# Refining a nanobody against PurS

The target is the phosphoribosylformylglycinamidine synthase subunit PurS from a Trueperaceae bacterium.

Target sequence: MPEFRAVVLVMLKPSLLDPQGRAVERTVQRLGSKNVKDMRIGKRIELFIEGDREAVEVQLEGLAREVLSNPITEDFSIQLSEL

Starting nanobody, numbered sequentially along the chain: QVQLVESGGGLVQAGDSLRLSCAASGRTFSDYSMGWFRQALGKEREFVAVINSSGTITYYTDSVKGRFTISRDNAKNTVYLQMNSLKPEDTAVYYCARARKGSSLGKDSQNKVDYWGQGTQVTVSS

Folding the sequences together gives this model.
């Protein structure tokens, strides 16, 4: 069966405050980079998965929505690569 | 029954960026994976990129990975291809494609396409 590498990116929805991003942004500005704005922080999740690609896509979307992210507060994207 | 209309092609220099758009007619756009193929002069049409129906999963051919980004806006029935760091080897007619319901697209997947666009020419000079 084909093997894939998946990169799942998870970010807070744009409408939500990102306290961790804001805290790092303030620190970076204090250290001199005052032109940095709107800093946001997320998760990059890397995994390997095997199977038929169409089935893998369905499975990965379910995992990302139900396990890897909070669908109320976060968005996700998945980049799939065949190995 | 369904029409796919590409736009945004043109002549650019190596290293430039270009954004292609594909407008789809019909009310079921959000049910389908969408992709881009390209065909260089004298070559077979080849897969470039695909995005699933919800817009959450992307898949690219190796030669464009890291340079091209496929995206979609289901409210506007439009799929996009952002092409950065263009090379002369990217010169081709680019075709928008809609996959059959339940299918995705990839290498050797032309038989999984149910509608093709007319194509838009991208020419990258060195």
């Amino acid at each position: 069966m084909p093997e894939f590498r998946a990169v799942v990116l998870v970010m807070l929805k744009p409408s939500l405050l990102d306290p961790q991003g804001r805290a790092v942004e303030r620190t970076v500005q204090r250290l001199g980079s005052k032109n940095v704005k709107d800093m946001r922080i997320g998760k990059r999740i890397e995994l390997f998965i095997e199977g038929d690609r169409e089935a893998v896509e369905v499975q990965l979307e379910g995992l990302a929505r139900e396990v890897l992210s909070n669908p109320i507060t976060e968005d996700f994207s998945i980049q799939l690569s065949e190995l | 029954q369904v029409q796919l209309v590409e736009s945004g092609g043109g002549l650019v220099q190596a290293g430039d960026s270009l954004r292609l758009s594909c407008a789809a007619s019909g009310r079921t756009f959000s049910d389908y994976s969408m992709g881009w193929f390209r065909q260089a002069l004298g070559k077979e049409r080849e897969f470039v990129a695909v995005i699933n129906s919800s817009g959450t999963i992307t898949y690219y051919t190796d030669s464009v990975k890291g340079r091209f980004t496929i995206s979609r806006d289901n409210a506007k029935n439009t799929v996009y291809l952002q092409m950065n760091s263009l090379k002369p080897e990217d010169t081709a007619v680019y075709y928008c494609a809609r996959a059959r319901k339940g299918s995705s697209l990839g290498k050797d997947s032309q038989n999984k396409v149910d509608y093709w666009g007319q194509g838009t020419q991208v020419t990258v000079s060195s």

All structures and binding changes described here are computed predictions, and none has been checked by experiment.

## 1. Ser103Lys

Replacing Ser103 in the nanobody's CDR3 with lysine is predicted to improve binding over the starting design. Like the serine, the lysine only grazes the target's Glu54, but the neighboring binder residue Ser104 now rests against target Arg53. A positive charge near a glutamate may also help, although no new salt bridge appears. This mutant becomes the running best.

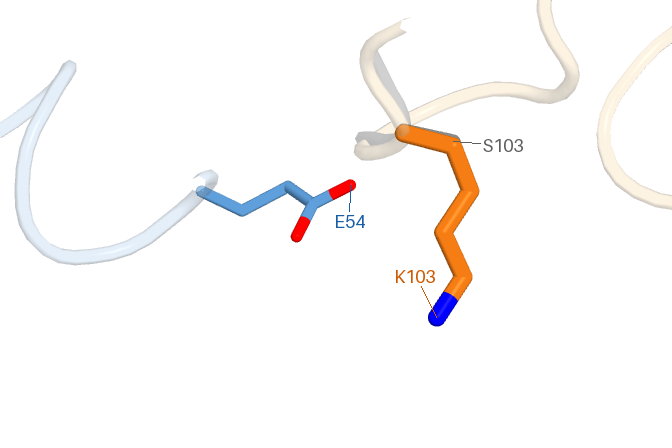
Ser103Lys beside target Glu54, with the old side chain in gray, the new one in orange and target residues in blue. Here and below, any dashes link polar atoms that lie close in one sampled model; the discussion ignores those that don't recur across predictions.

## 2. Tyr59Pro

Proline at position 59 of CDR2 is predicted to impair binding severely. The tyrosine lies across the target's Arg53, Leu80, Ser81 and Glu82 and hydrogen-bonds to Glu82, whereas proline reaches only Leu80. Binder Thr58 also loses its backbone pairing with Leu80, and binder Ser104 and Leu105 lose their hydrogen bonds to Arg53. Proline's ring restricts the backbone, so it probably distorts the stretch that pairs with the target's strand. Tyr59 stays.

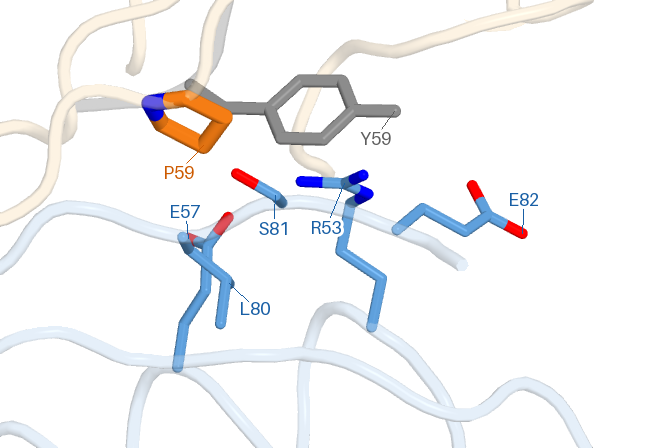
Tyr59Pro with target Arg53, Glu57, Leu80, Ser81 and Glu82.

## 3. Ser104Asn

The CDR3 replacement Ser104Asn is predicted to impair binding greatly. Serine hydrogen-bonds to Arg53 and Glu57 on a target helix, nestles against Arg53 and Glu54, and makes a backbone hydrogen bond with Glu54. Asparagine keeps the bonds to Arg53 and Glu57 but gives up the rest, and the salt bridge from binder Lys112 to Glu54 disappears. The larger side chain may hold the loop away from the helix, and it is not kept.

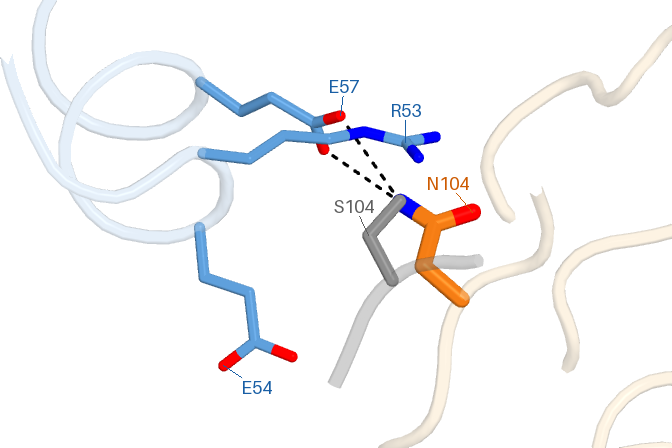
Ser104Asn with target Arg53, Glu54 and Glu57.

## 4. Asn52Arg

Arginine in place of Asn52 in CDR2 is predicted to impair binding sharply. The asparagine sits just within reach of the target's Glu57 and Glu61, which might seem to invite a positive charge. The mutant, however, yields no reliable model of the complex. Arginine may be too long for this spot, but there are no trustworthy contacts to confirm that. The running best is unchanged.

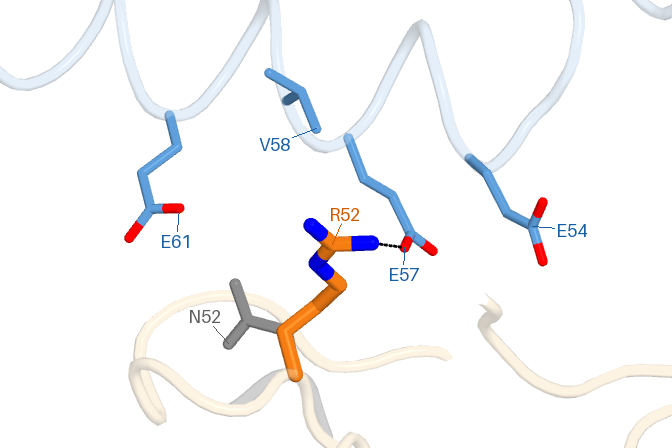
Asn52Arg with target Glu54, Glu57, Val58 and Glu61.

## 5. Ser104Asp

With aspartate at binder position 104, the prediction is again for greatly impaired binding. This mutant cannot be placed on the target with confidence. Serine's hydroxyl can donate a hydrogen bond to target Glu57, while aspartate normally only accepts. It would also bring extra bulk and a negative charge close to the target's Glu54 and Glu57, plausibly outweighing any attraction to Arg53. Serine is retained.

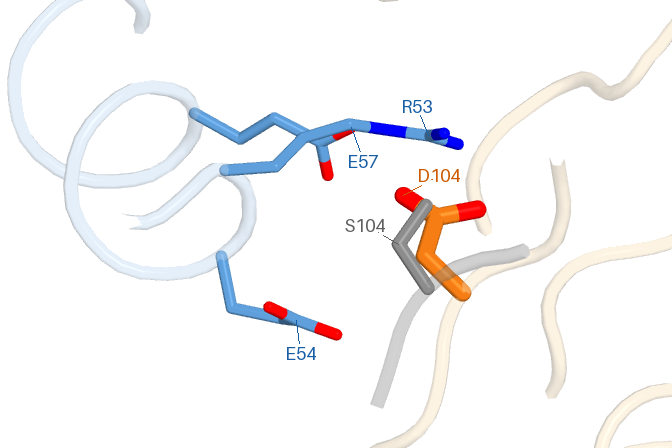
Ser104Asp with target Arg53, Glu54 and Glu57.

## 6. Ser104Phe

The Ser104Phe mutant is also predicted to impair binding heavily. Its position on the target is uncertain. A phenyl ring cannot reproduce the hydroxyl's hydrogen bonding with target Arg53 and Glu57, and it is probably far too big for the space serine occupies. The replacement is dropped.

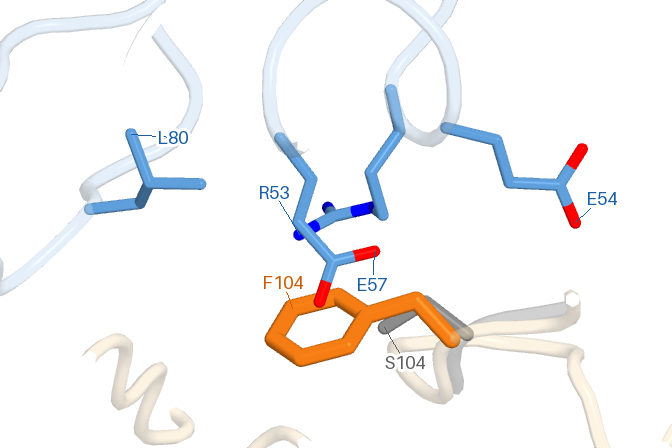
Ser104Phe with target Arg53, Glu54, Glu57 and Leu80.

## 7. Tyr59Asn

Changing the binder's Tyr59 to asparagine is predicted to impair binding. Asparagine touches target Leu80 and hydrogen-bonds to its backbone, and binder Ile57 gains contact with the same leucine. In exchange, position 59 no longer meets the target's Arg53, Ser81 or Glu82, and binder Ser104 and Leu105 lose their hydrogen bonds to Arg53. The gains on the strand apparently do not cover the losses around that arginine, so the running best keeps its tyrosine.

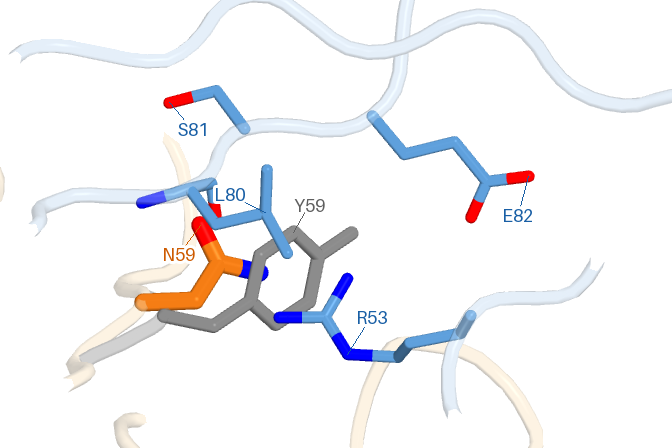
Tyr59Asn with target Arg53, Leu80, Ser81 and Glu82.

## 8. Ile57Arg

Arginine at position 57 of CDR2 is predicted to impair binding drastically. The binder's isoleucine fits against the target's helical Glu57 and its strand residue Ile78, bridging the two elements. No dependable bound arrangement emerges for the mutant. Despite the nearby glutamate, a long, charged side chain seems a poor substitute for a compact hydrophobic one, and Ile57 remains.

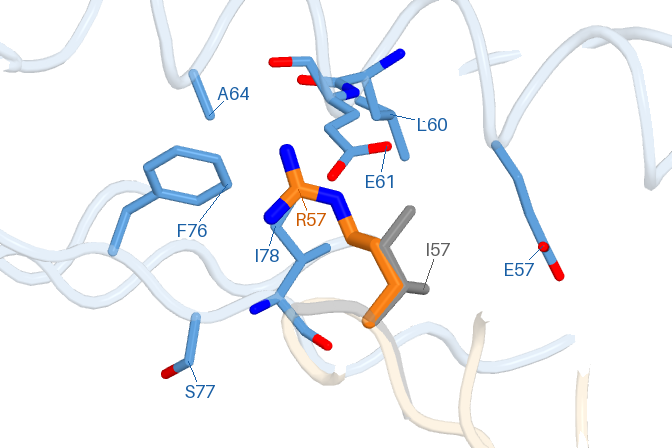
Ile57Arg, laid onto the earlier design's pose, with target residues including Glu57, Glu61, Phe76 and Ile78.

## 9. Ile57Phe

For Ile57Phe, too, binding is predicted to be strongly impaired. The modelled complex is too uncertain to show what replaces the binder isoleucine's contacts with target Glu57 and Ile78. Since phenylalanine is also hydrophobic, the result suggests that size and shape matter here: a broad, rigid ring may not fit where a branched chain does. The mutant is set aside.

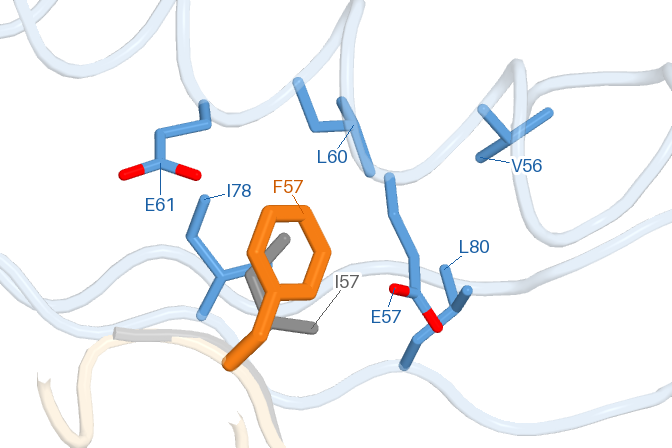
Ile57Phe with target residues including Glu57, Leu60, Ile78 and Leu80.

## 10. Leu105Val

Shortening Leu105 in CDR3 to valine is predicted to impair binding. Either residue makes a backbone hydrogen bond with target Arg53, but with valine the adjacent binder Ser104 no longer leans on that arginine. The effect looks indirect, as valine branches closer to the backbone and may shift the loop. Leucine is kept.

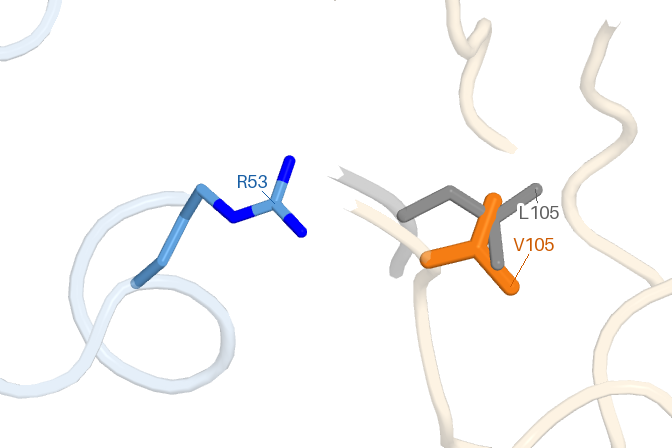
Leu105Val beside target Arg53.

## 11. Tyr59Arg

Arginine at binder position 59 is predicted to leave binding about the same. It keeps contact with the target's Arg53 and Leu80, gives up Ser81 and Glu82, and forms a salt bridge with Glu57. Its positive charge, however, lies close to Arg53, as now does that of binder Lys112, and binder Ser104 and Leu105 lose their hydrogen bonds to Arg53. The salt bridge may roughly offset these costs. With no clear gain, the running best stands.

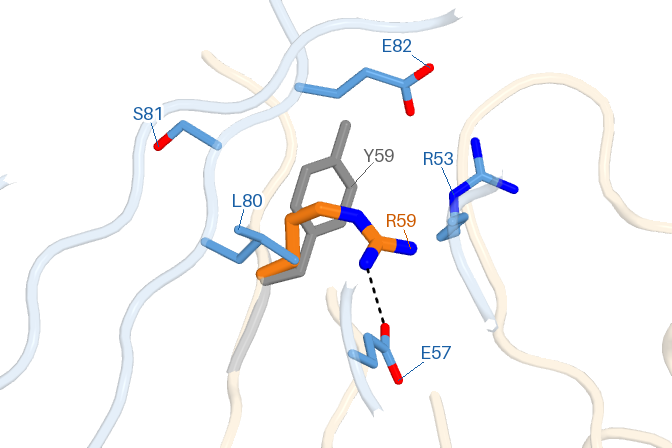
Tyr59Arg with target Arg53, Glu57, Leu80, Ser81 and Glu82.

## 12. Ile57Asp

Aspartate in place of the binder's Ile57 is predicted to impair binding markedly. As with arginine and phenylalanine, no convincing complex is found. Aspartate would take hydrophobic surface away from target Ile78 and put a negative charge next to target Glu57. Taken together, the replacements here suggest a need for both nonpolar character and a close fit, and isoleucine stays.

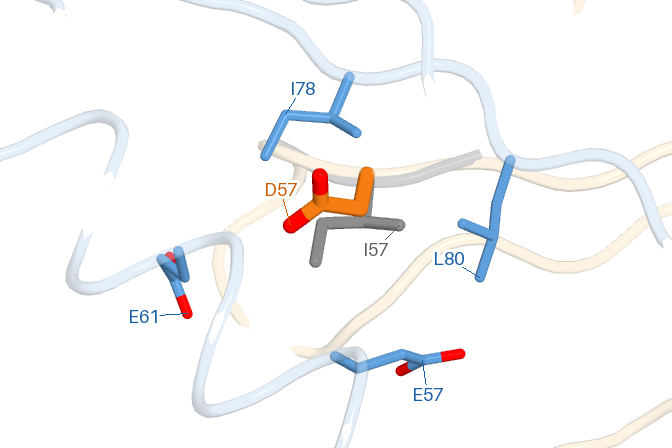
Ile57Asp, laid onto the earlier design's pose, with target Glu57, Glu61, Ile78 and Leu80.

## 13. Gly106Gln

The CDR3 mutant Gly106Gln leaves predicted binding essentially unchanged. Glycine only brushes target Arg53, and glutamine adds a hydrogen bond to it, while binder Ser104 loses its close packing against target Glu54. A new bond need not bring a net gain, perhaps because a flexible side chain must give up freedom and surrounding water to make it. Glutamine is not carried forward.

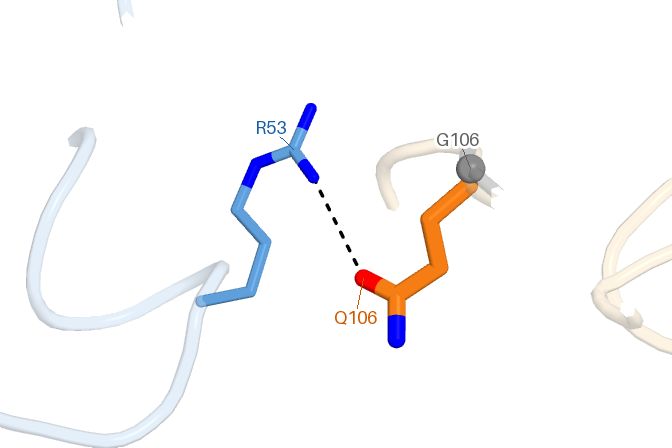
Gly106Gln beside target Arg53.

## 14. Ser104Gln

Glutamine at binder position 104 is predicted to impair binding substantially. It lies against the target's Glu54 and Glu57 and still hydrogen-bonds to Glu57. However, serine's contacts with Arg53 and its backbone bond with Glu54 are gone, as is the salt bridge from binder Lys112 to Glu54. Every replacement tried here is larger than serine, which points to a tight space best filled by a small hydroxyl side chain. Ser104 remains.

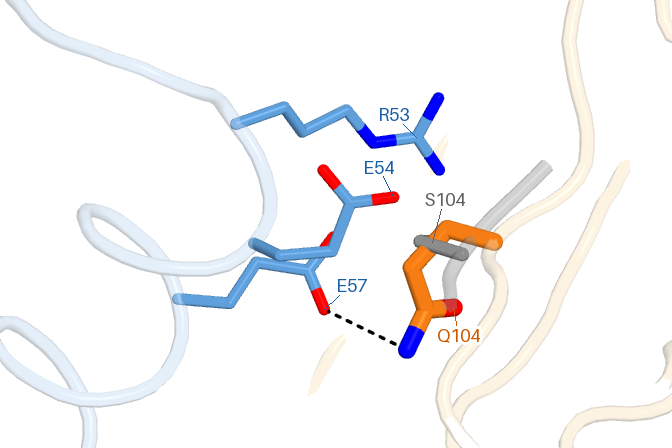
Ser104Gln with target Arg53, Glu54 and Glu57.

## 15. Ser54Asn

Exchanging Ser54 in CDR2 for asparagine is predicted to impair binding. Both side chains hydrogen-bond to the target's Glu61, and nothing else changes at the interface, so the contacts do not explain the loss. The running best keeps serine.

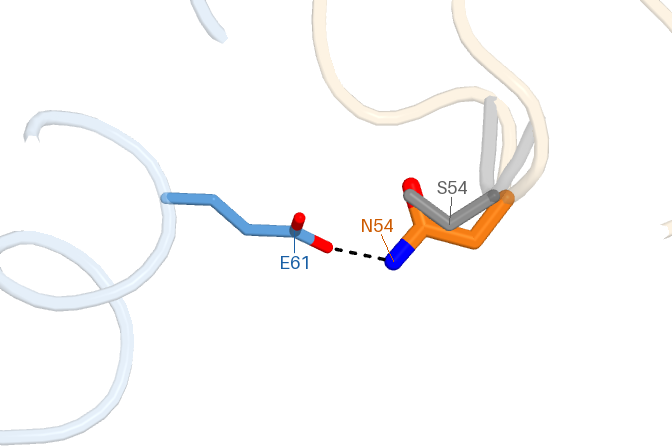
Ser54Asn beside target Glu61.

## 16. Tyr59Thr

Threonine at binder position 59 is predicted to improve binding. It gives up the tyrosine's contacts with target Ser81 and Glu82, but sits against Arg53 and Leu80 and hydrogen-bonds to both Arg53 and the Leu80 backbone. Binder Ile57 gains contact with Leu80, while binder Ser104 loses its packing against target Glu54.

Asparagine made the same gains at Leu80, so the difference probably lies at Arg53. Unlike proline, asparagine and arginine, threonine preserves the hydrogen bonds from binder Ser104 and Leu105 to that residue while adding its own. This mutant becomes the running best.

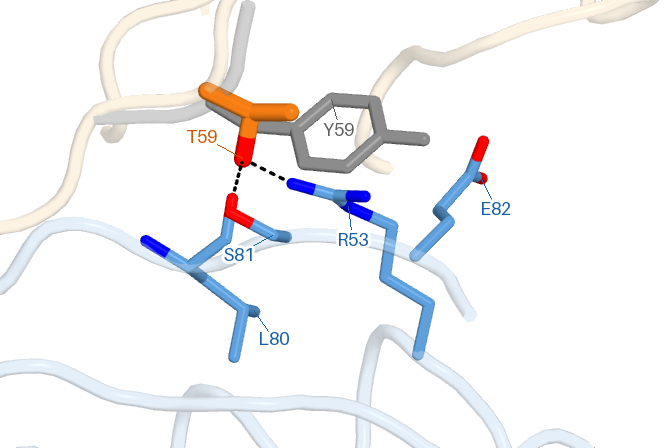
Tyr59Thr with target Arg53, Leu80, Ser81 and Glu82.

## The resulting design

The best design overall is Tyr59Thr+Ser103Lys. It is predicted to improve binding greatly over the starting nanobody, and its interface is modelled with confidence.

Final sequence: QVQLVESGGGLVQAGDSLRLSCAASGRTFSDYSMGWFRQALGKEREFVAVINSSGTITTYTDSVKGRFTISRDNAKNTVYLQMNSLKPEDTAVYYCARARKGKSLGKDSQNKVDYWGQGTQVTVSS

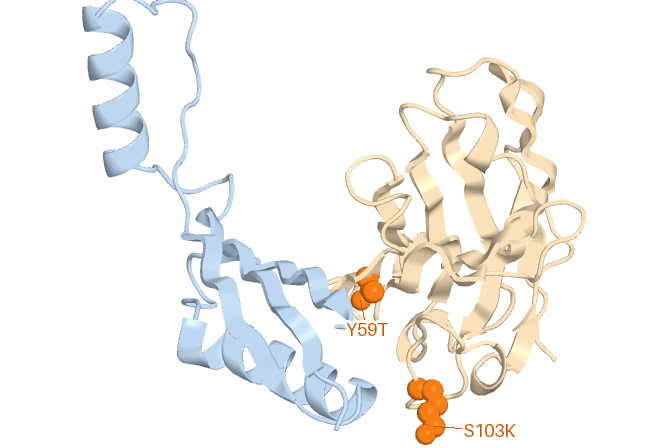
The whole final complex, with the target in pale blue, the binder in pale orange and the side chains that differ from the start as orange spheres.

## What this target wants from a binder

The predictions favor a binder that grips both a strand and a charged helix of PurS. In CDR2, Thr56 and Thr58 pair backbone to backbone with the strand at target Ile78 and Leu80, while Ser54 and Thr56 hydrogen-bond to Glu61 on the helix. The framework residues Tyr60 and Lys65 add contacts with target Gln79 and Ser81. Between helix and strand, binder position 57 favors the compact, hydrophobic isoleucine. Position 59 favors threonine, whose short polar side chain links target Leu80 and Arg53.

In CDR3, the models favor a small serine at 104 to engage the target's Arg53, Glu54 and Glu57, with leucine beside it at 105. Lysines suit the acidic surroundings: in the final model, binder Lys103 rests against target Glu54, Lys112 forms a salt bridge with it, and Lys107 makes a backbone hydrogen bond with target Glu82.

The predictions argue against larger residues at binder position 104, charged or aromatic ones at 57, proline or asparagine at 59, asparagine at 54, valine at 105 and arginine at 52. An added hydrogen bond or salt bridge is not enough by itself, and the favored changes are those that keep the backbone pairing and the hydrogen bonds around target Arg53 intact.